Side-chain swaps in an antibody Fv against the PGDYG protein

The starting design was an antibody Fv modelled against the PGDYG protein from Pseudomonadota, with its heavy chain (HC) and light chain (LC) resting on a patch of strands and loops. All effects on binding described here, like the structures, were computed and not measured in a laboratory. Residues are numbered sequentially along each chain, not by an antibody scheme.

Target, possibly one domain of the full protein: MPMLADIDLRSDPAAAFYLKHEVVDVVFATEPGELISREGPNRYQPGDALITSRGGDRWCVSRDRFDPKYEAVPPLAHGQDGAYRNKPIPVLAREMHEAFSIARSAGGDVLHGKPGDWLMQYAPGDYGITERARFEQVYRPLQD

Starting design: VH: QITLKESGPTLVKPTQTLTLTCTVSGFLPPLYKDHWIRQPPGKALEWLGVIDNKGDTTYNAAFMSRLTITKDNSKNQVVLTMNNMDPVDTATYYCARQEGHESNLDYWGQGTLVTVSS VL: DIQMTQSPSSLSASVGDRVTITCKASQDVYNFLAWYQQKPGKAPKLLIYDATTRETGVPDRFSGSGYGTDFTFTISSLQPEDIATYFCQQGWRKRFTFGQGTKLEIK

The two are predicted to dock like this:
Amino acid sequence: MPMLADIDLRSDPAAAFYLKHEVVDVVFATEPGELISREGPNRYQPGDALITSRGGDRWCVSRDRFDPKYEAVPPLAHGQDGAYRNKPIPVLAREMHEAFSIARSAGGDVLHGKPGDWLMQYAPGDYGITERARFEQVYRPLQD
Amino acid sequence: QITLKESGPTLVKPTQTLTLTCTVSGFLPPLYKDHWIRQPPGKALEWLGVIDNKGDTTYNAAFMSRLTITKDNSKNQVVLTMNNMDPVDTATYYCARQEGHESNLDYWGQGTLVTVSS
Amino acid sequence: DIQMTQSPSSLSASVGDRVTITCKASQDVYNFLAWYQQKPGKAPKLLIYDATTRETGVPDRFSGSGYGTDFTFTISSLQPEDIATYFCQQGWRKRFTFGQGTKLEIK
Repeated sequence: MPMLADIDLRSDPAAAFYLKHEVVDVVFATEPGELISREGPNRYQPGDALITSRGGDRWCVSRDRFDPKYEAVPPLAHGQDGAYRNKPIPVLAREMHEAFSIARSAGGDVLHGKPGDWLMQYAPGDYGITERARFEQVYRPLQD
Repeated sequence: QITLKESGPTLVKPTQTLTLTCTVSGFLPPLYKDHWIRQPPGKALEWLGVIDNKGDTTYNAAFMSRLTITKDNSKNQVVLTMNNMDPVDTATYYCARQEGHESNLDYWGQGTLVTVSS
Repeated sequence: DIQMTQSPSSLSASVGDRVTITCKASQDVYNFLAWYQQKPGKAPKLLIYDATTRETGVPDRFSGSGYGTDFTFTISSLQPEDIATYFCQQGWRKRFTFGQGTKLEIK
């Protein structure tokens, strides 16, 4: 399958901007511990955000990585346990119709996509792949 | 990687029609939009309008009754036509390119000063 | 149309000073905000796009921050070559709009 090179979705007519619409439940840890995510055990420290999605997936994020990416759902104040959502940062994405490979970043891991997967561009040179079902569940197009 | 250059008359009399041409040279990406912007001396930039690679246009509502933007793909030119010029239309006129899905103008022409006076 | 209100209209600062310019949008523009530098007699030059990202070749002393309606442009240590007018521009809608500009002078 072809390794994609020199990809820039900013110039791809099949790409468009999308927003992530996902509300999660957050508890801020008071003790060190471990939780089990889809990708295995995640260790956490006091202050880390412990996140549970609507689908029951769990993971943890250090406070310094959590704070810039999430906002509390009103009337919750930031830092309290409760409902949070990703800040709505537009991302370029397109559906891929054939199998492909792309480097996540310069010198980064190679990602492998299936037909129907979505190619994500978070910034020039910064890519991801989102499975079709997941993409349709949490991403909405920007209307323009 | 691309260059834009505005050309046309620098002096126009009131009521006349201004025609400016933006000639684009260099790489031609599959997705782009070309904008016209003007700047009266000492004043802010005023956005006039945009034309995409398919020829679809959008205009500033304040100017749309007398403004037309067209393109000639065979010559890589974008043409601004502005009817019924008035001394208040005296400004430096720029063309600029928005590439792809970007929300900014990466490339600007050097601008051409158009003076409207009798 | 989305109104972009920029402040201050002018400012004077010494070499080495930190300079801050603000831009407020009349409605949410997400991160679709750009900052331009325009030197006398020249076309605007793009410095910052997507609110925070420096264009290639732009020195590290220039930075942008903000999201939604409130945006800030900062020069961390003013240099003599930074004398210019600075503009913000929203790109959320097809009808781009610009701030009125901030004229920056060196004391």

In CDR-H3, HC H101 lay against target R10, A15, F17 and L92. Its backbone hydrogen-bonded to that of target R10, and its side chain to the backbone of target D12 and A15. Beside it, HC E102 formed a salt bridge with target R10.

The light chain contributed aromatic rings. LC Y30 and F32 together covered target F17, L19, P90 and L142, and LC W92 also met target L142. From the framework, LC Y67 touched target I89 and hydrogen-bonded to the backbone of target P88. This Fv served as the first working design, the best so far, on which swaps were made.

The first design carried HC G100->D/E102->W. The glycine had only grazed target R10 and S11, while the glutamate had paired with target R10. In this variant, the binder's predicted hold on the target was weaker, and the swaps were dropped. No reliable pose emerged. The loop may have needed glycine's flexibility or lacked room for tryptophan, but the two effects could not be separated.

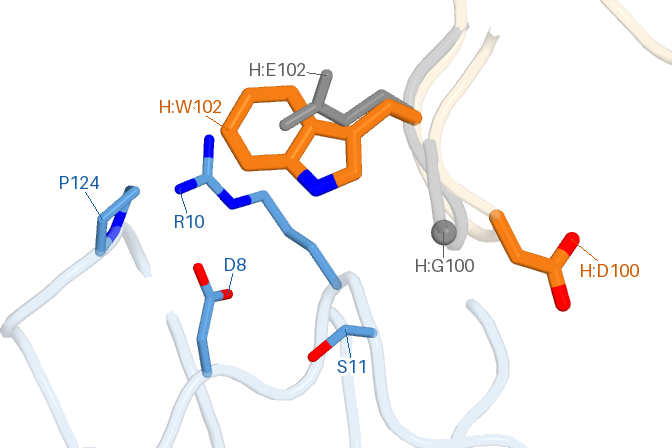
HC G100->D/E102->W is laid onto the earlier pose, with old side chains in gray, new ones in orange, and target D8, R10, S11 and P124 in blue. The close-ups each come from a single predicted structure, whose polar contacts are dashed; the discussion ignores those that don't recur across predictions.

HC H101->P replaced the histidine that bonded to target R10, D12 and A15 and reached target F17 and L92. Set against the working design, this variant was predicted to be a far weaker binder and was discarded. It could not be placed with confidence. Proline has neither a backbone NH nor a polar ring, so it probably broke the hydrogen-bond network and may also have bent the loop.

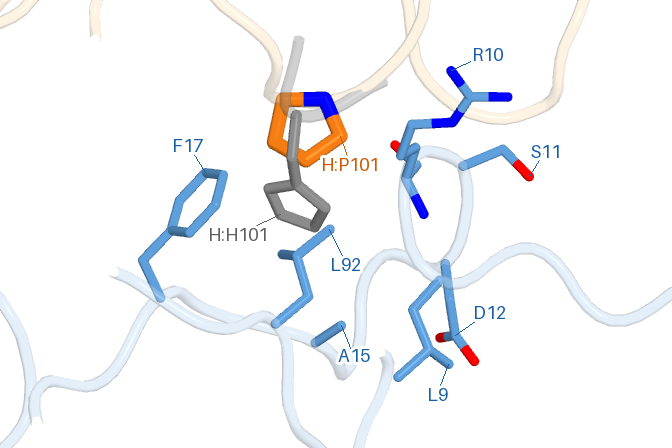
HC H101->P is laid onto the earlier pose among target R10, D12, A15, F17 and L92.

In CDR-L1, LC N31->D altered an asparagine that had just brushed target I89 and P90. Placed in the working design, the swap appeared strongly unfavorable to predicted binding, so the asparagine stayed. The pose was uncertain. Since the two side chains are nearly the same size, the likely cost was a negative charge beside a nonpolar surface.

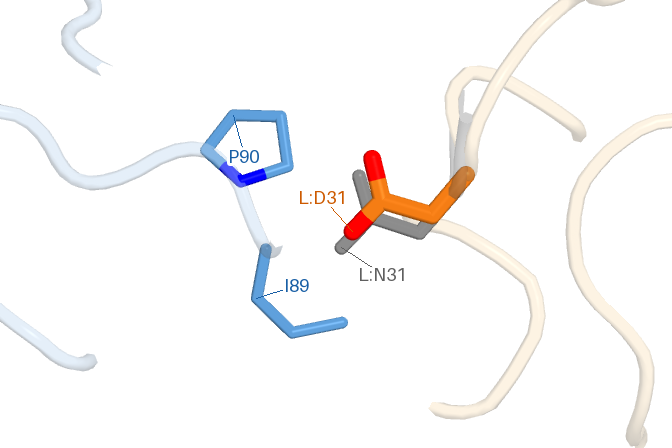
LC N31->D is laid onto the earlier pose beside target I89 and P90.

The next design combined HC E102->Y/LC W92->P, replacing the salt-bridge partner of target R10 and the CDR-L3 ring on target L142. This variant was predicted to bind more strongly, and it became the working design. The tyrosine lay against target R10, while the proline only skimmed target D144. An aromatic face can suit arginine, and proline can steady a loop, but these contacts alone did not reveal which swap helped.

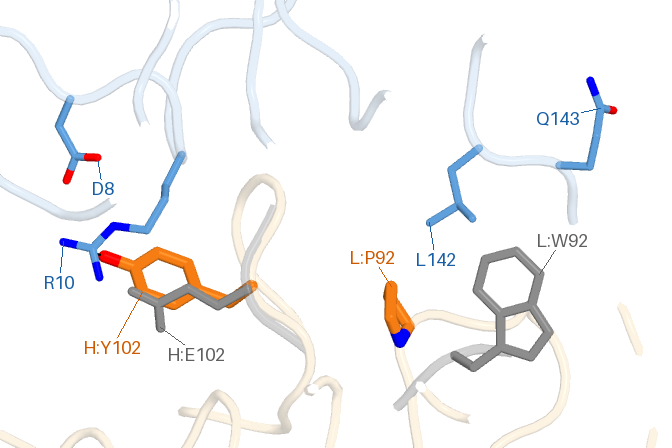
HC E102->Y/LC W92->P is shown with target D8, R10, L142 and Q143.

LC Y30->N/F32->W changed two rings at once. The tyrosine had by now rested on target L19, P88, P90 and L142, and the phenylalanine on target F17, P90 and L142. The binder's modelled hold was far weaker, and neither swap was kept. With no trustworthy pose, the cause remained open: asparagine may have left the hydrophobic patch uncovered, tryptophan may have crowded it, or both.

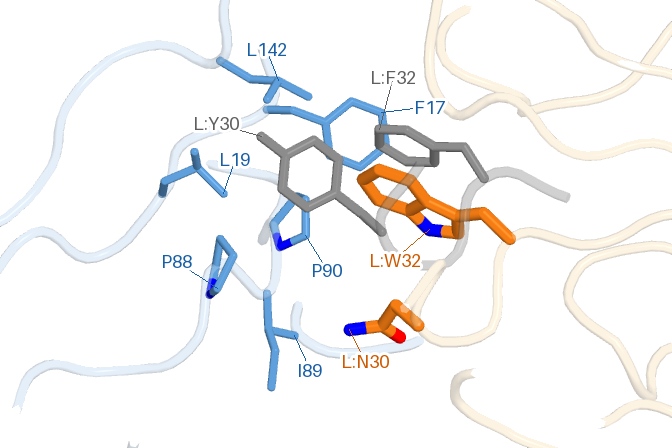
LC Y30->N/F32->W is shown with target F17, L19, P88, P90 and L142.

HC Y102->E returned glutamate to the position where tyrosine had leaned on target R10. The variant was a roughly equivalent binder in the prediction, so the working design kept its tyrosine. The salt bridge came back, suggesting that charge pairing and ring packing served this arginine about equally. Because this design differed from the start only by LC W92->P, it also pointed to the proline as the main source of the earlier gain.

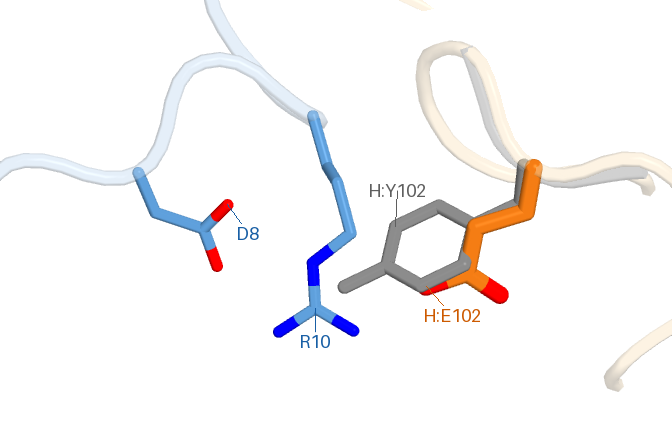
HC Y102->E is shown beside target D8 and R10.

In CDR-H1, HC L31->G removed a side chain that had sat against target P13. The swap seemed unfavorable to computed binding and was not carried forward. Glycine made no lasting contact with the target, so the design probably lost a small hydrophobic contact, and its loop may have loosened too.

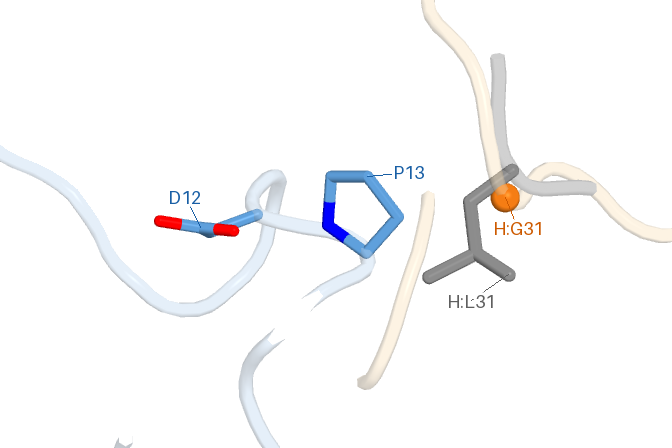
HC L31->G is shown near target D12 and P13.

LC Y30->F/F32->L revisited the rings covering target F17, L19, P88, P90 and L142. This variant was expected to bind less strongly than the working design and was set aside. LC F30 kept all of the tyrosine's packing partners, whereas LC L32 held only target P90, losing target F17 and L142. That made the smaller leucine the likelier cause, although neither swap was tried alone.

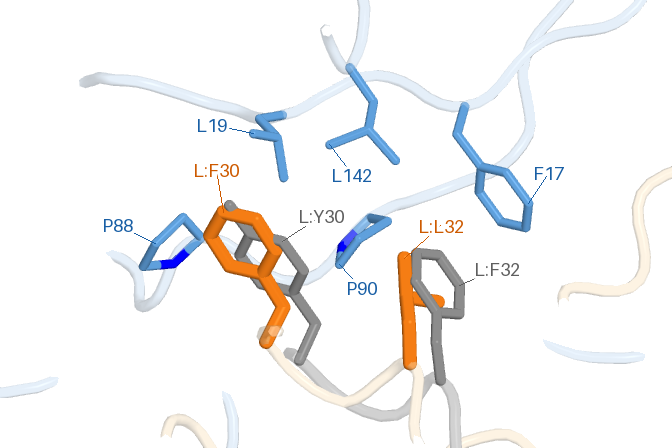
LC Y30->F/F32->L is shown with target F17, L19, P88, P90 and L142.

LC K94->N exchanged a CDR-L3 lysine that had made only glancing contact with target D144. In this variant, the binder's predicted hold was stronger, and the swap joined the working design. Asparagine touched target D144 just as lightly, so the contacts did not explain the gain. An effect on the loop's own shape was one possibility.

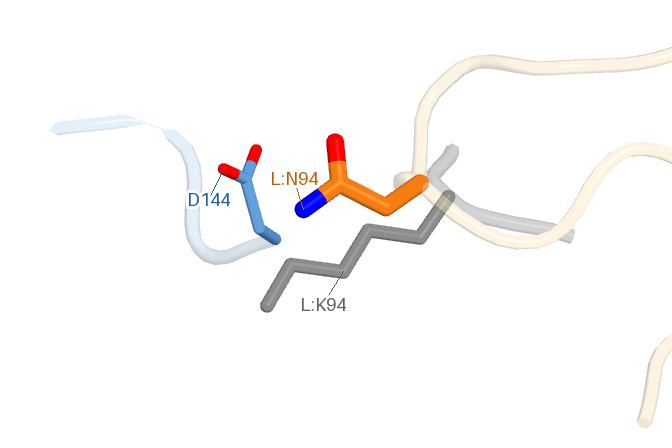
LC K94->N is shown beside target D144.

HC P30->S replaced a CDR-H1 proline at the fringe of target S11 and P13. Set against the working design, the variant was a weaker predicted binder, and the proline was retained. Serine found no stable partner on the target. Elsewhere, HC E99 gained a hydrogen bond to target S11, while LC Y30 lost contact with target L19. Such distant changes suggested that the rigid proline had helped set how the whole Fv sat.

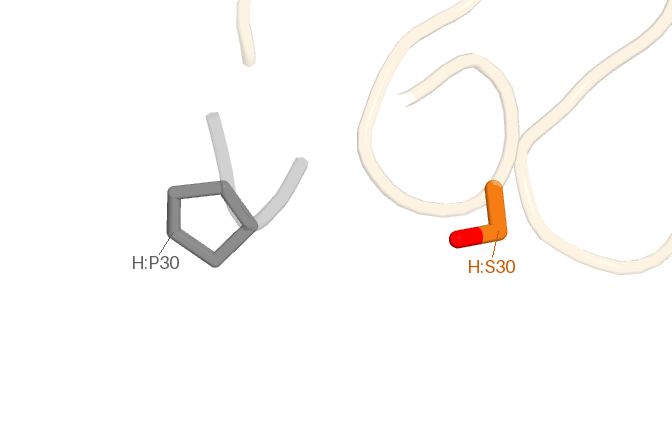
HC P30->S is shown with the old binder laid onto the new pose and no target residue close enough to be drawn.

LC N31->F put a ring in place of an asparagine that, at this stage, had no consistent contact with the target. The swap appeared favorable to modelled binding and was carried forward. Phenylalanine settled against target F17 and P90, probably extending the hydrophobic cover given by its neighbors. This agreed with the poor showing of aspartate at the same position.

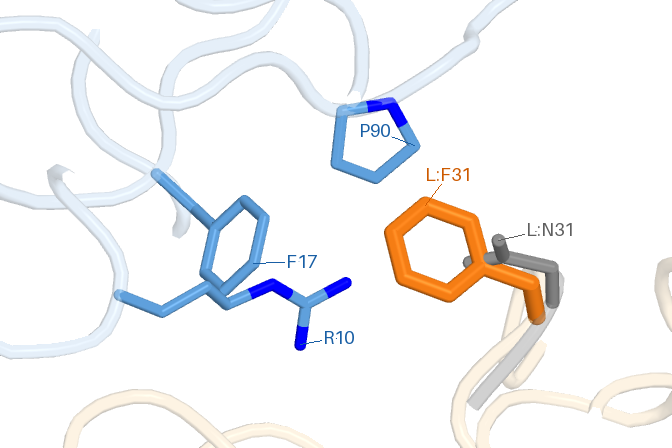
LC N31->F is shown with target R10, F17 and P90.

LC F31->Y then added a hydroxyl to that ring on target F17 and P90. The variant was predicted to bind about as strongly as the working design, which kept phenylalanine. Tyrosine stayed on target P90 and hydrogen-bonded to its backbone but left target F17, which HC H101 now touched. The new bond may simply have offset the altered packing and the cost of taking a hydroxyl out of water.

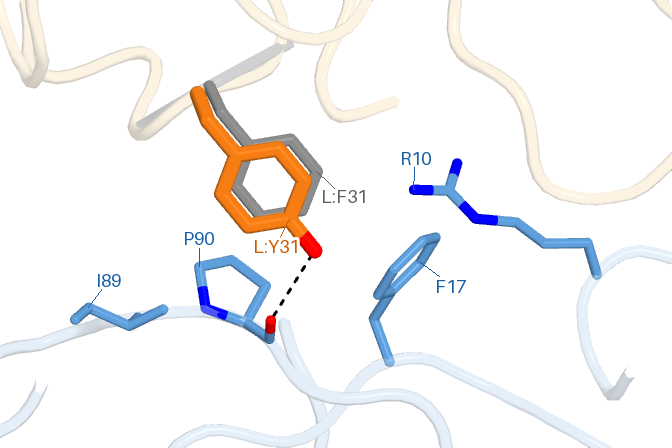
LC F31->Y is shown with target R10, F17, I89 and P90.

Another design paired HC H101->F/LC R93->W. The histidine had bonded to target R10, D12 and A15. The arginine had lain along target L142, Q143 and D144, hydrogen-bonding to the leucine's backbone and forming a salt bridge with the aspartate. The binder's computed hold was weaker, and both swaps were dropped.

HC F101 kept the backbone bonds to target R10 and added packing on target A16 and F17, but lost the bonds to target D12 and A15. LC W93 touched target F17, L142 and D144 without the arginine's polar links, and HC L31 slipped off target P13. Added nonpolar contact apparently did not repay these losses, though the blame could not be assigned to either swap.

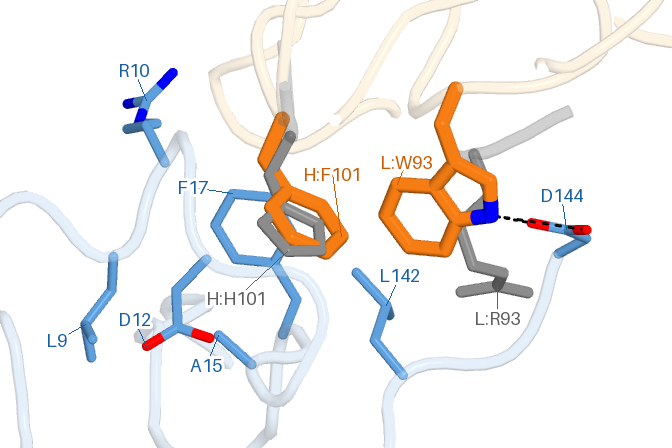
HC H101->F/LC R93->W is shown with target R10, D12, A15, F17, L142 and D144.

LC D28->L replaced a CDR-L1 aspartate that had scarcely reached target P88. Compared with the working design, the variant was predicted to be an equivalent binder, so the aspartate remained. Leucine made no persistent target contact, and the position probably lay too far out for a nonpolar side chain to help.

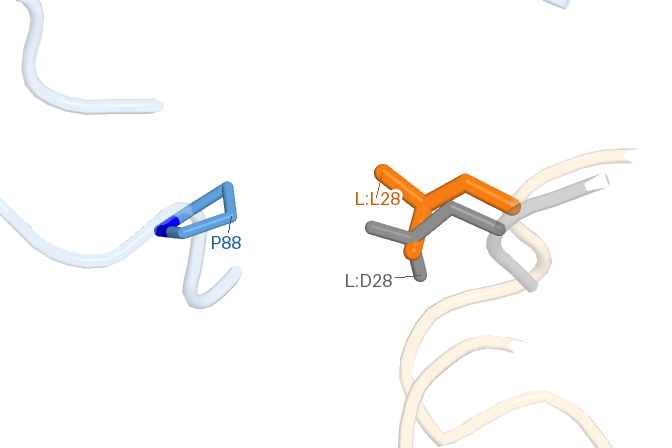
LC D28->L is shown near target P88.

The best design overall carried HC E102->Y and LC N31->F/W92->P/K94->N. It was predicted to bind far more strongly than the start, and its interface, which also included a salt bridge from LC D50 to target R10, was modelled with confidence.

Final design: VH: QITLKESGPTLVKPTQTLTLTCTVSGFLPPLYKDHWIRQPPGKALEWLGVIDNKGDTTYNAAFMSRLTITKDNSKNQVVLTMNNMDPVDTATYYCARQEGHYSNLDYWGQGTLVTVSS VL: DIQMTQSPSSLSASVGDRVTITCKASQDVYFFLAWYQQKPGKAPKLLIYDATTRETGVPDRFSGSGYGTDFTFTISSLQPEDIATYFCQQGPRNRFTFGQGTKLEIK

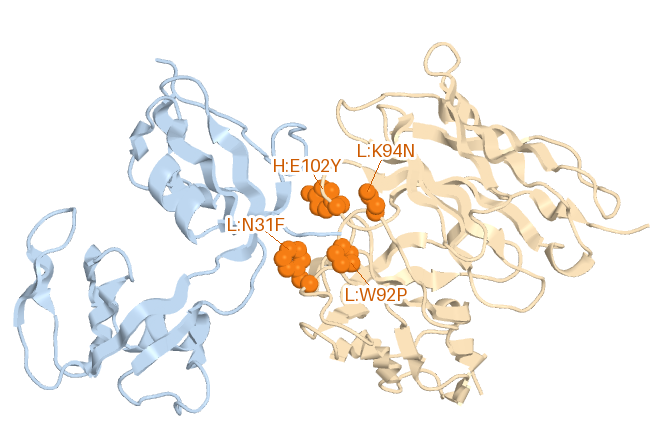
The whole final complex is shown with the target in pale blue, the binder in pale orange, and side chains that differ from the start as orange spheres.

For this target, the predictions favored a row of aromatic side chains at LC 30, 31 and 32 over the nonpolar surface of target F17, L19, P90 and L142, with phenylalanine or tyrosine serving alike at LC 31. They also favored specific polar anchors: histidine at HC 101 for the backbone of target D12 and A15 and, less certainly, arginine at LC 93 for target D144. Target R10 accepted either tyrosine or glutamate at HC 102, and target P13 was best met by leucine at HC 31. Proline at HC 30 and LC 92 and asparagine at LC 94 were preferred despite little direct contact, perhaps for loop shape.

The predictions argued most strongly against proline at HC 101, aspartate at LC 31, and asparagine at LC 30 combined with tryptophan at LC 32. They also disfavored designs that shrank LC 32 to leucine, paired aspartate at HC 100 with tryptophan at HC 102, or traded both polar anchors for largely nonpolar rings.